Side-chain replacements in an antibody against a mycobacterial DUF732 protein

Target, a DUF732 domain-containing protein from Mycobacterium sp. 1245111.1: MGATLTAIALQGLLWFSTPTAHADPIDDRFLAALQSRQITYKSAEAAIAAAHQVCTELGEGRTKADVAQEVIDRSGLDPYHAGYFVGASVGAYCPQFSD

Starting antibody Fv: VH: QVQLLQSGAELVRPGSSVKISCKASGYTFTDHLIHWVKQRPGQGLEWIGQIFPGDGDTHYNGNFRDKATLTADKSSSTAYMHLSSLTSEDSAVYFCARDDVLFSRMRYWGQGTLVTVSA VL: DIQMTQSPASLSVSVGETVTITCRASENIGRRLIWYQQKQGKSPQLLVYAVSNLADGVPSRFSGSGSGTQYSLKINSLQSEDFGSYYCQHYRGYTYTFGAGTKLEIK

Here is the predicted structure of the unmutated complex.
């Protein structure tokens, strides 16, 4: 079922990561949303960096479908989990792009 | 503006080692990948490996696994490549480049560092 | 391992001509193909990513296309600043590979 985000170093890790010294509460909520759908990642830092990039690409005029396709291509996540990752990223970091 | 500034040219002896730096500015260093690329005189581009400074994770071209070691220092926003057991085949220009994490593309490149290995 | 065959290795052409450079992969690489330009003595510059998306500032005379195992970079109405070397690159997982390159020279 699930694919792991491999190209951006998001790989099978239980969520326990060594906390960053300055974890933002938004980051914690975002990571919890990913975990709730069994989206695994190598590190919190990698997942957050990818989420920031979702927002950058949408701000440059890319569609959510294009961004989700790149998540699929980069990570190997299936379309459902890639779409969820994009939605969670938007909700956390760029809600102006919410539908 | 995004900038990658590499350390200066190196002239080294066979069997020695060298450490090349790539200082990044104009962006959040921990949000992007850094790649290293080799180009021998008159030759094409050869991918060495990548590092994610956010967590220090690295991946290498198999041809370089015993040659190159990639590190990053978050506090100085500097990536490093250490080359060991140098031979004449290691004489090349070495580039660092920043990749965008979703759309893989090496959008920003350093100016290159020439390494010359001679007796 | 995915093998990449870039052709031609070199090409001598005149300003105003149309040029096509190809990359062929040993297996399907989907949208995971990128093109770079490198002028003599300079660092590579991004031209095209995800097969067909032009990088910022790249003139519309450049276009990328392809799917599966076969990809092309096309330069319409070649300009003097377009001479140099061109590289395709693919990636899969954590593996990145450049094509051997195409040197574009003035006839």
């Amino acid at each position: 079922m699930g694919a792991t985000l491999t190209a951006i170093a998001l790989q099978g890790l239980l969520w326990f990561s060594t906390p960053t010294a300055h974890a933002d509460p938004i980051d914690d909520r975002f990571l919890a949303a990913l975990q709730s759908r069994q989206i695994t990642y190598k590190s919190a830092e990698a997942a957050i960096a990818a989420a920031h990039q979702v927002c950058t690409e949408l701000g440059e005029g890319r569609t959510k479908a294009d961004v989700a396709q790149e998540v699929i291509d980069r990570s190997g996540l299936d379309p459902y989990h890639a779409g969820y990752f994009v939605g969670a990223s938007v909700g956390a970091y760029c809600p102006q792009f919410s539908d | 503006q995004v900038q990658l500034l590499q350390s200066g040219a190196e002239l080294v002896r066979p069997g020695s080692s060298v450490k090349i730096s790539c200082k990044a500015s104009g962006y959040t260093f921990t949000d992007h990948l850094i790649h290293w690329v080799k180009q021998r005189p008159g030759q094409g581009l050869e991918w060495i490996g990548q590092i994610f400074p956010g967590d220090g994770d690295t991946h290498y071209n198999g041809n370089f696994r015993d040659k190159a070691t990639l590190t990053a220092d978050k506090s100085s926003s500097t990536a490093y490549m250490h080359l060991s057991s140098l031979t004449s085949e290691d004489s090349a220009v070495y580039f660092c480049a920043r990749d965008d994490v979703l759309f893989s593309r090496m959008r920003y490149w350093g100016q290159g560092t020439l390494v010359t290995v001679s007796a | 391992d995915i093998q990449m065959t870039q052709s031609p290795a070199s090409l001598s052409v005149s300003v105003g001509e149309t040029v096509t450079i190809t990359c062929r992969a040993s297996e399907n690489i989907g949208r995971r193909l990128i093109w770079y330009q490198q002028k003599q003595g300079k660092s590579p510059q991004l031209l095209v990513y995800a097969v067909s998306n032009l990088a910022d500032g790249v003139p519309s005379r450049f276009s990328g296309s392809g799917s599966g195992t076969q990809y092309s970079l096309k330069i319409n109405s070649l300009q003097s600043e377009d001479f140099g070397s061109y590289y395709c690159q693919h990636y899969r997982g954590y593996t990145y590979t450049f094509g051997a390159g195409t040197k574009l020279e003035i006839k």

The target site comprised a helical stretch from E45 to E60, another from D66 to R74, and loop residues K42, S43 and R62. Antibody residues are marked heavy or light and numbered sequentially along each chain; unmarked residues are the target's. All structures and outcomes here were computed, not measured. Each variant was compared with the parent, the best design up to that point.

In heavy F52Y/R105N, the replaced phenylalanine had rested on E45, A46 and A49, and the arginine had formed a salt bridge with E57 near the like-charged R62. The variant was predicted to bind far less strongly than the parent. No reliable complex emerged, so the added hydroxyl and the lost charge both remained possible causes.

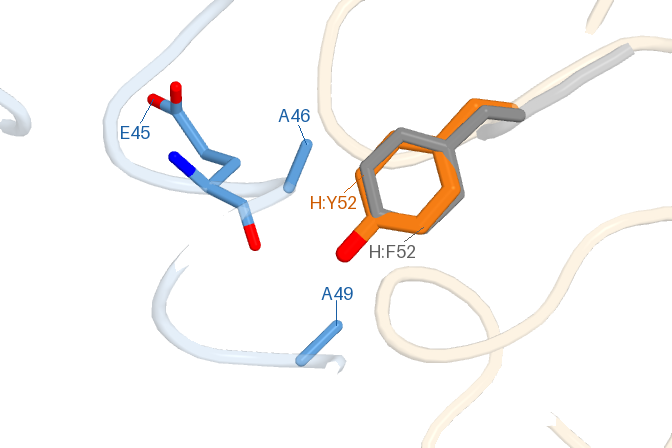
Heavy F52Y overlaid on the parent's pose by E45, A46 and A49, with the old side chain gray, the new one orange and target residues blue. Here and below, any dashes link polar atoms that lie close in one sampled model; the text counts only contacts that most of the models share.

Heavy V101E replaced a CDR-H3 valine that lay against A50 and Q53 and hydrogen-bonded to R74 through its backbone. Modelled binding was much looser. The placement was uncertain, but burying a carboxylate against an uncharged helix face was probably costly.

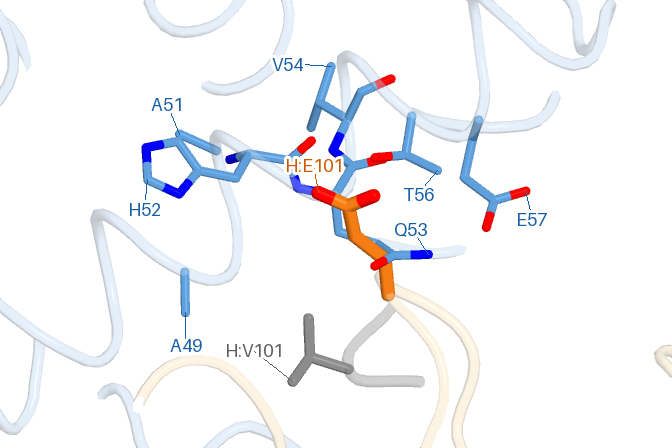
Heavy V101E overlaid on the parent's pose near A49, Q53 and E57.

Heavy D31Y/L102G changed an aspartate hydrogen-bonded to H52 and a leucine touching Q53 and V54. The variant was expected to engage the target far more weakly and had no dependable pose. Glycine may have left a cavity and loosened the loop, though neither replacement was tested alone.

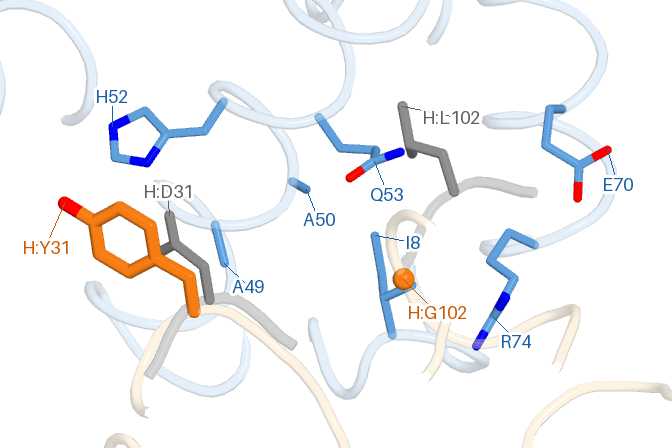
Heavy D31Y/L102G overlaid on the parent's pose near H52, Q53 and R74.

Heavy D31N/S104W altered the same aspartate and a serine that grazed E70 and R74. Predicted affinity was severely compromised. With no trustworthy structure, crowding by tryptophan was only one possible explanation.

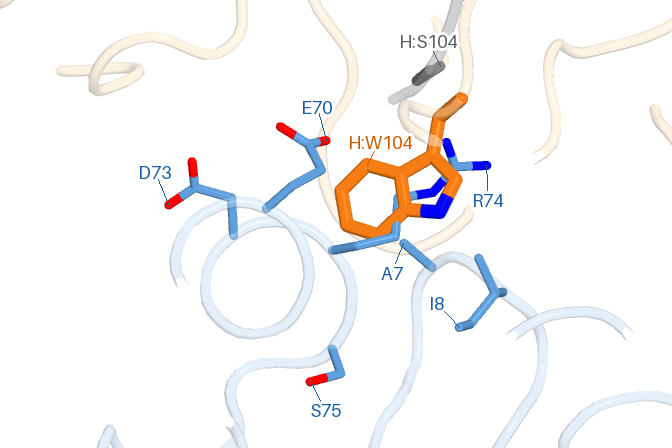
Heavy S104W overlaid on the parent's pose near E70, D73 and R74.

Heavy D31N was next paired with light R31L, replacing the partner of H52 and an arginine without steady target contact. The computed outcome was strongly negative, again without a settled pose. Both poor variants shared heavy D31N, which made it suspect without isolating it.

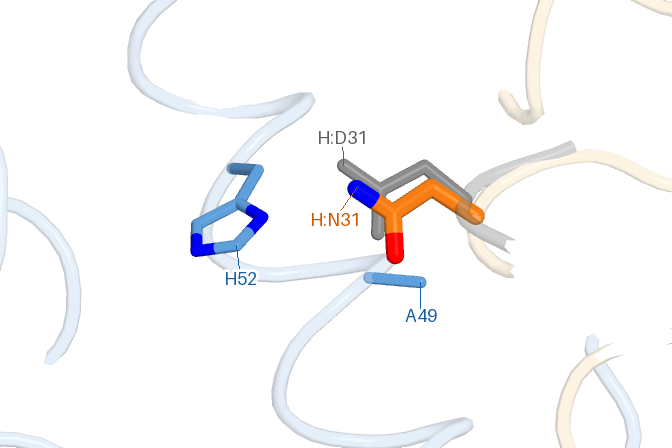
Heavy D31N overlaid on the parent's pose beside A49 and H52.

Light R32K replaced a CDR-L1 arginine that only brushed D73. The modelled interface was more stable, and this variant became the parent. The lysine lay against D73 and formed salt bridges with E70 and D73, although heavy D100 lost its backbone hydrogen bond to R74. Since the charge was unchanged, the smaller ammonium group probably fitted this acidic pair better.

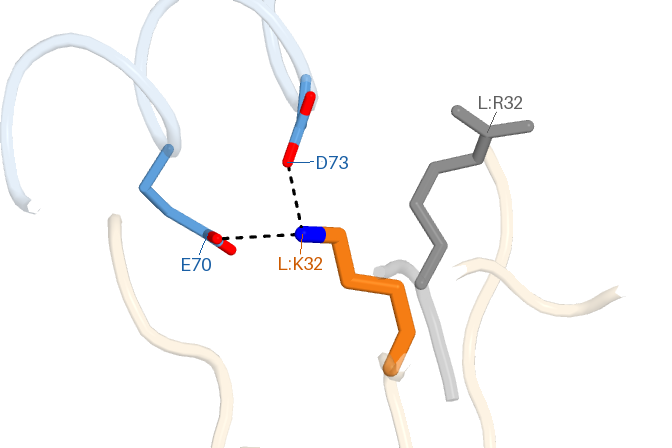
Light R32K with E70 and D73.

Heavy H32Q/S104R with light G93N changed a histidine hydrogen-bonded to Q53, a serine skimming R74 and a glycine with no lasting contact. Predicted binding was weaker than the parent's. The glutamine kept the Q53 bond and the asparagine found no partner, while the arginine pressed against R74. Repulsion there may explain the lost hydrogen bonds from the heavy V101 backbone to R74 and from light Y91 to E70.

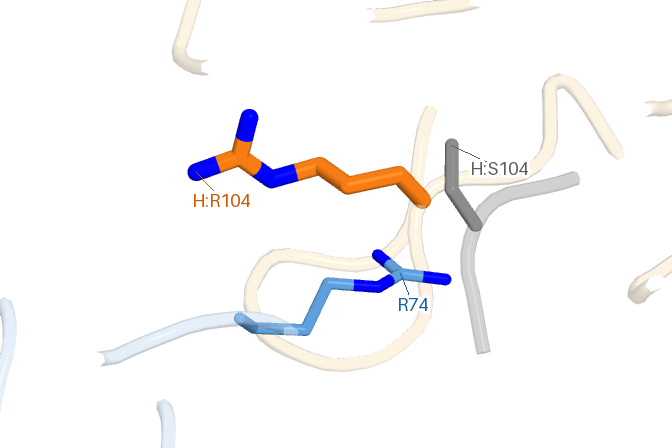
Heavy S104R beside R74.

Heavy F103D replaced a ring lying across E57, R62, V67 and E70. The variant was modelled as binding much more loosely and could not be placed reliably. Aspartate likely gave up that broad contact while bringing negative charge between the glutamates.

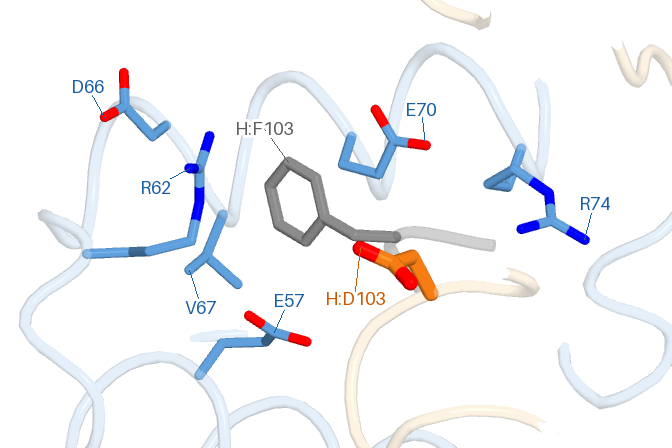
Heavy F103D overlaid on the parent's pose among E57, R62, V67 and E70.

Heavy D100E/V101I lengthened an aspartate that hardly reached Q53 and a valine that rested on it. This variant was predicted to engage the target more strongly and became the parent. The glutamate settled against Q53, and the isoleucine against A49 and A50, keeping the backbone bond to R74. Heavy L102 lost its own backbone bond to R74 but reached E70, to which the heavy F103 backbone now hydrogen-bonded. Together the replacements seemed to seat CDR-H3 better.

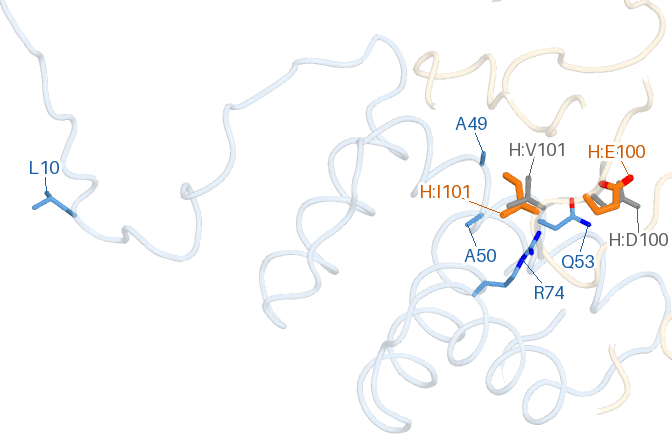
Heavy D100E/V101I with A49, A50, Q53 and R74.

Heavy F52L/E100A/L102I changed the ring on E45, A46 and A49, the glutamate on Q53, and the leucine on Q53, V54, E70 and V71. Expected affinity fell sharply. The new leucine reached only A46, and the alanine scarcely met Q53 and E57. The isoleucine traded V71 for V67 and made a backbone bond to R74, while heavy F103 lost its bond to E70. Reduced coverage by the smaller side chains probably contributed.

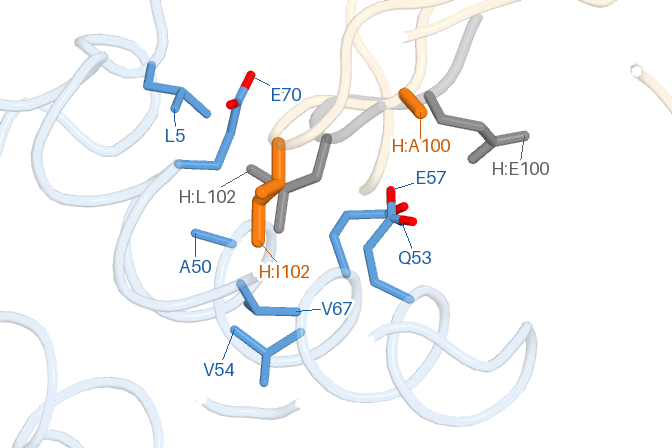
Heavy E100A/L102I near Q53, V54, E57, V67 and E70.

Heavy D31Y/L33P/I101V replaced the aspartate bonded to H52, a leucine at the fringe of R74, and the isoleucine on A49 and A50. The computed outcome was positive, and all these replacements were carried forward. The tyrosine kept a hydrogen bond to H52 and also covered I48 and A49, while the proline made no steady contact. The restored valine lay on A50 and Q53, and both its backbone and heavy E100 hydrogen-bonded to Q53. The ring's extra coverage plausibly helped, which suggested that glycine had been the liability in heavy D31Y/L102G.

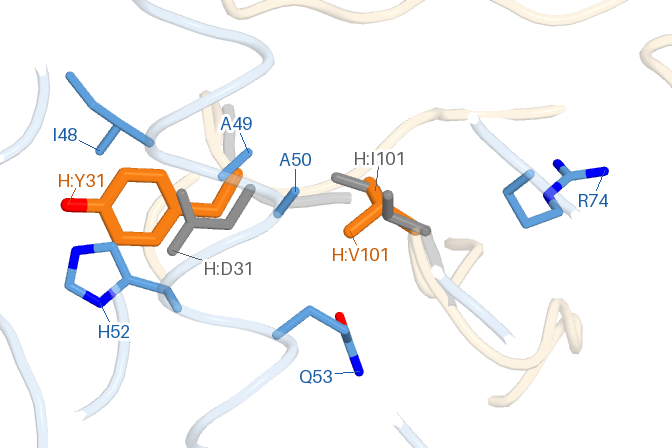
Heavy D31Y/I101V with I48, A49, A50, H52 and Q53.

Heavy L102F with light Y49H changed the leucine spanning Q53, V54, E70 and V71 and a framework tyrosine that leaned on and hydrogen-bonded to R62. The predicted interface was far less stable, with no convincing pose. Phenylalanine may have been too bulky between the helices, or histidine too short for R62.

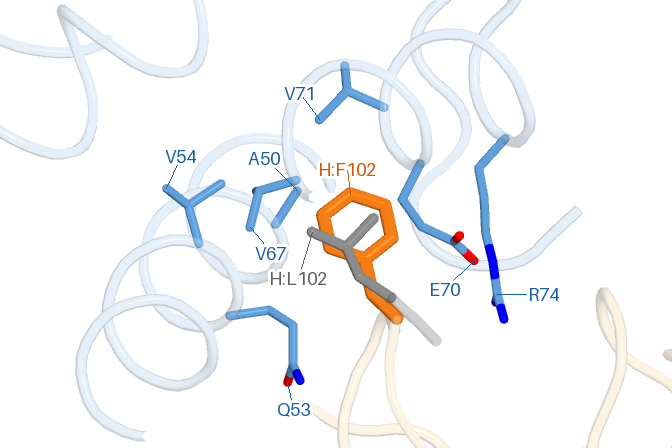
Heavy L102F among Q53, V54, E70 and V71.

Heavy V101I/F103L with light Y91N replaced the valine on A50 and Q53, the ring between E57 and E70, and a tyrosine bonded to E70 and R74. The variant was predicted to bind less strongly. The isoleucine gained A46 and A49, but the leucine missed V67 and the asparagine only grazed R74. The heavy E100 bond to Q53 and heavy R105 salt bridge to E57 also disappeared. Isoleucine had served in an earlier parent, so the lost rings were likelier causes.

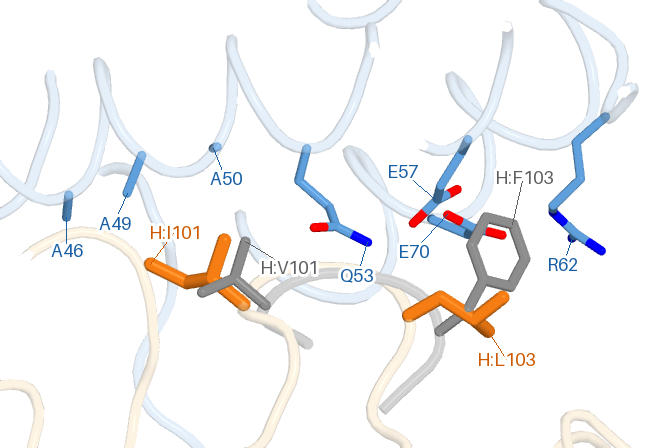
Heavy V101I/F103L near A49, A50, E57, R62 and E70.

Heavy F52G/G54P with light Y94F changed the ring on E45, A46 and A49, a glycine just touching E45, and a tyrosine without steady contact. Modelled binding was much looser. The new glycine lost contact, the proline met E45 and A46, and the phenylalanine brushed R74. The antibody shifted, pulling heavy Y31 off I48, probably because proline could not stand in for the missing ring.

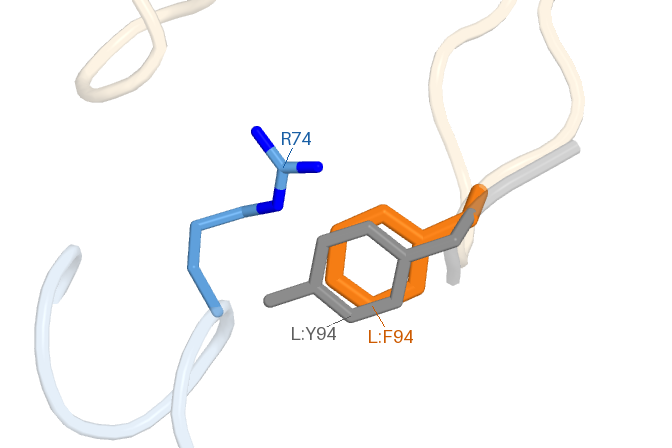
Light Y94F beside R74.

Heavy D55E/D57G replaced CDR-H2 aspartates, the first hydrogen-bonded to S43 and the second salt-bridged to K42. The variant was expected to engage the target far more weakly. The glutamate kept S43 and bonded to the backbone of A44 and E45, but approached the negative charge of E45; the glycine lost K42. The pose moved, taking heavy Y31 and heavy F52 off A49, which probably outweighed the added hydrogen bonds.

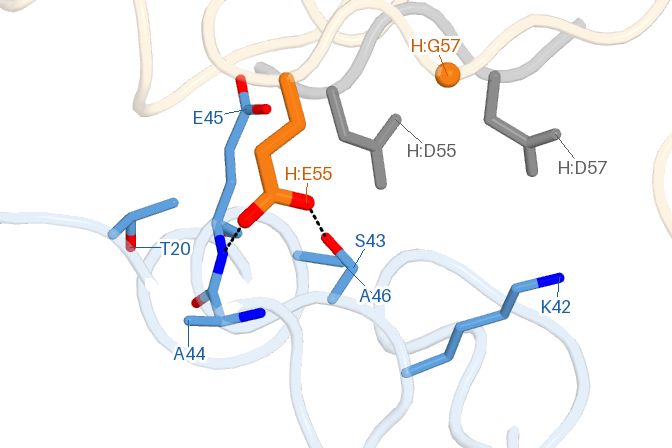
Heavy D55E/D57G near K42, S43, A44 and E45.

Heavy V101D with light G93Y changed the valine on A50 and Q53 and a glycine at the edge of R74. Predicted affinity was greatly compromised. The aspartate salt-bridged to R74 but left A50 and Q53, and the tyrosine made no lasting contact. Heavy E100 also left Q53 and neared the like-charged E60. As with heavy V101E, an acid seemed a poor substitute for a nonpolar side chain here.

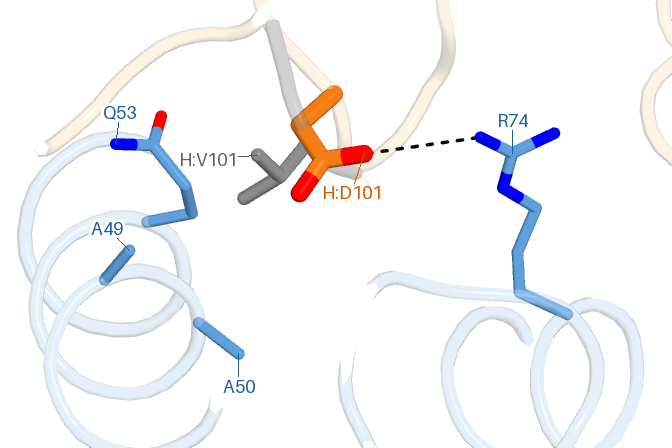
Heavy V101D with A49, A50, Q53 and R74.

The best design carried heavy D31Y/L33P/D100E and light R32K. It had a confidently modelled interface and was predicted to bind far better than the starting antibody.

Final sequence: VH: QVQLLQSGAELVRPGSSVKISCKASGYTFTYHPIHWVKQRPGQGLEWIGQIFPGDGDTHYNGNFRDKATLTADKSSSTAYMHLSSLTSEDSAVYFCARDEVLFSRMRYWGQGTLVTVSA VL: DIQMTQSPASLSVSVGETVTITCRASENIGRKLIWYQQKQGKSPQLLVYAVSNLADGVPSRFSGSGSGTQYSLKINSLQSEDFGSYYCQHYRGYTYTFGAGTKLEIK

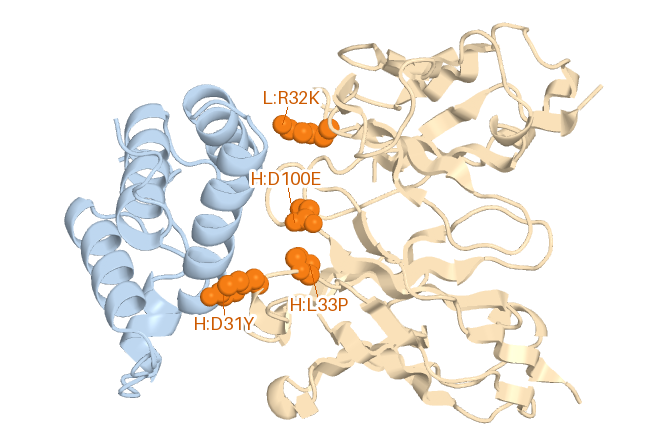
The final complex, with the target pale blue, the antibody pale orange and side chains differing from the start as orange spheres.

Overall, the predictions favored covering the target's helices with aromatic and aliphatic side chains: heavy Y31 over I48, A49 and H52, heavy F52 over E45, A46 and A49, valine or isoleucine at heavy 101 on A50, heavy L102 between V54 and V71, and heavy F103 across E57, R62, V67 and E70. Around these they favored matched charges, with light K32 at E70 and D73, heavy R105 and heavy R107 at the E57 and E60 patch, and heavy D57 at K42. Hydrogen bonds came from heavy D55 to S43, heavy E100 to Q53, light Y49 to R62, light Y91 to E70 and R74, and light Y96 to R74.

The predictions disfavored acids at heavy 101 and 103 most clearly. On evidence from combined replacements only, they also argued against shrinking the interface rings, resizing heavy L102, altering the CDR-H2 aspartates, and placing asparagine at heavy 31 or a large side chain at heavy 104.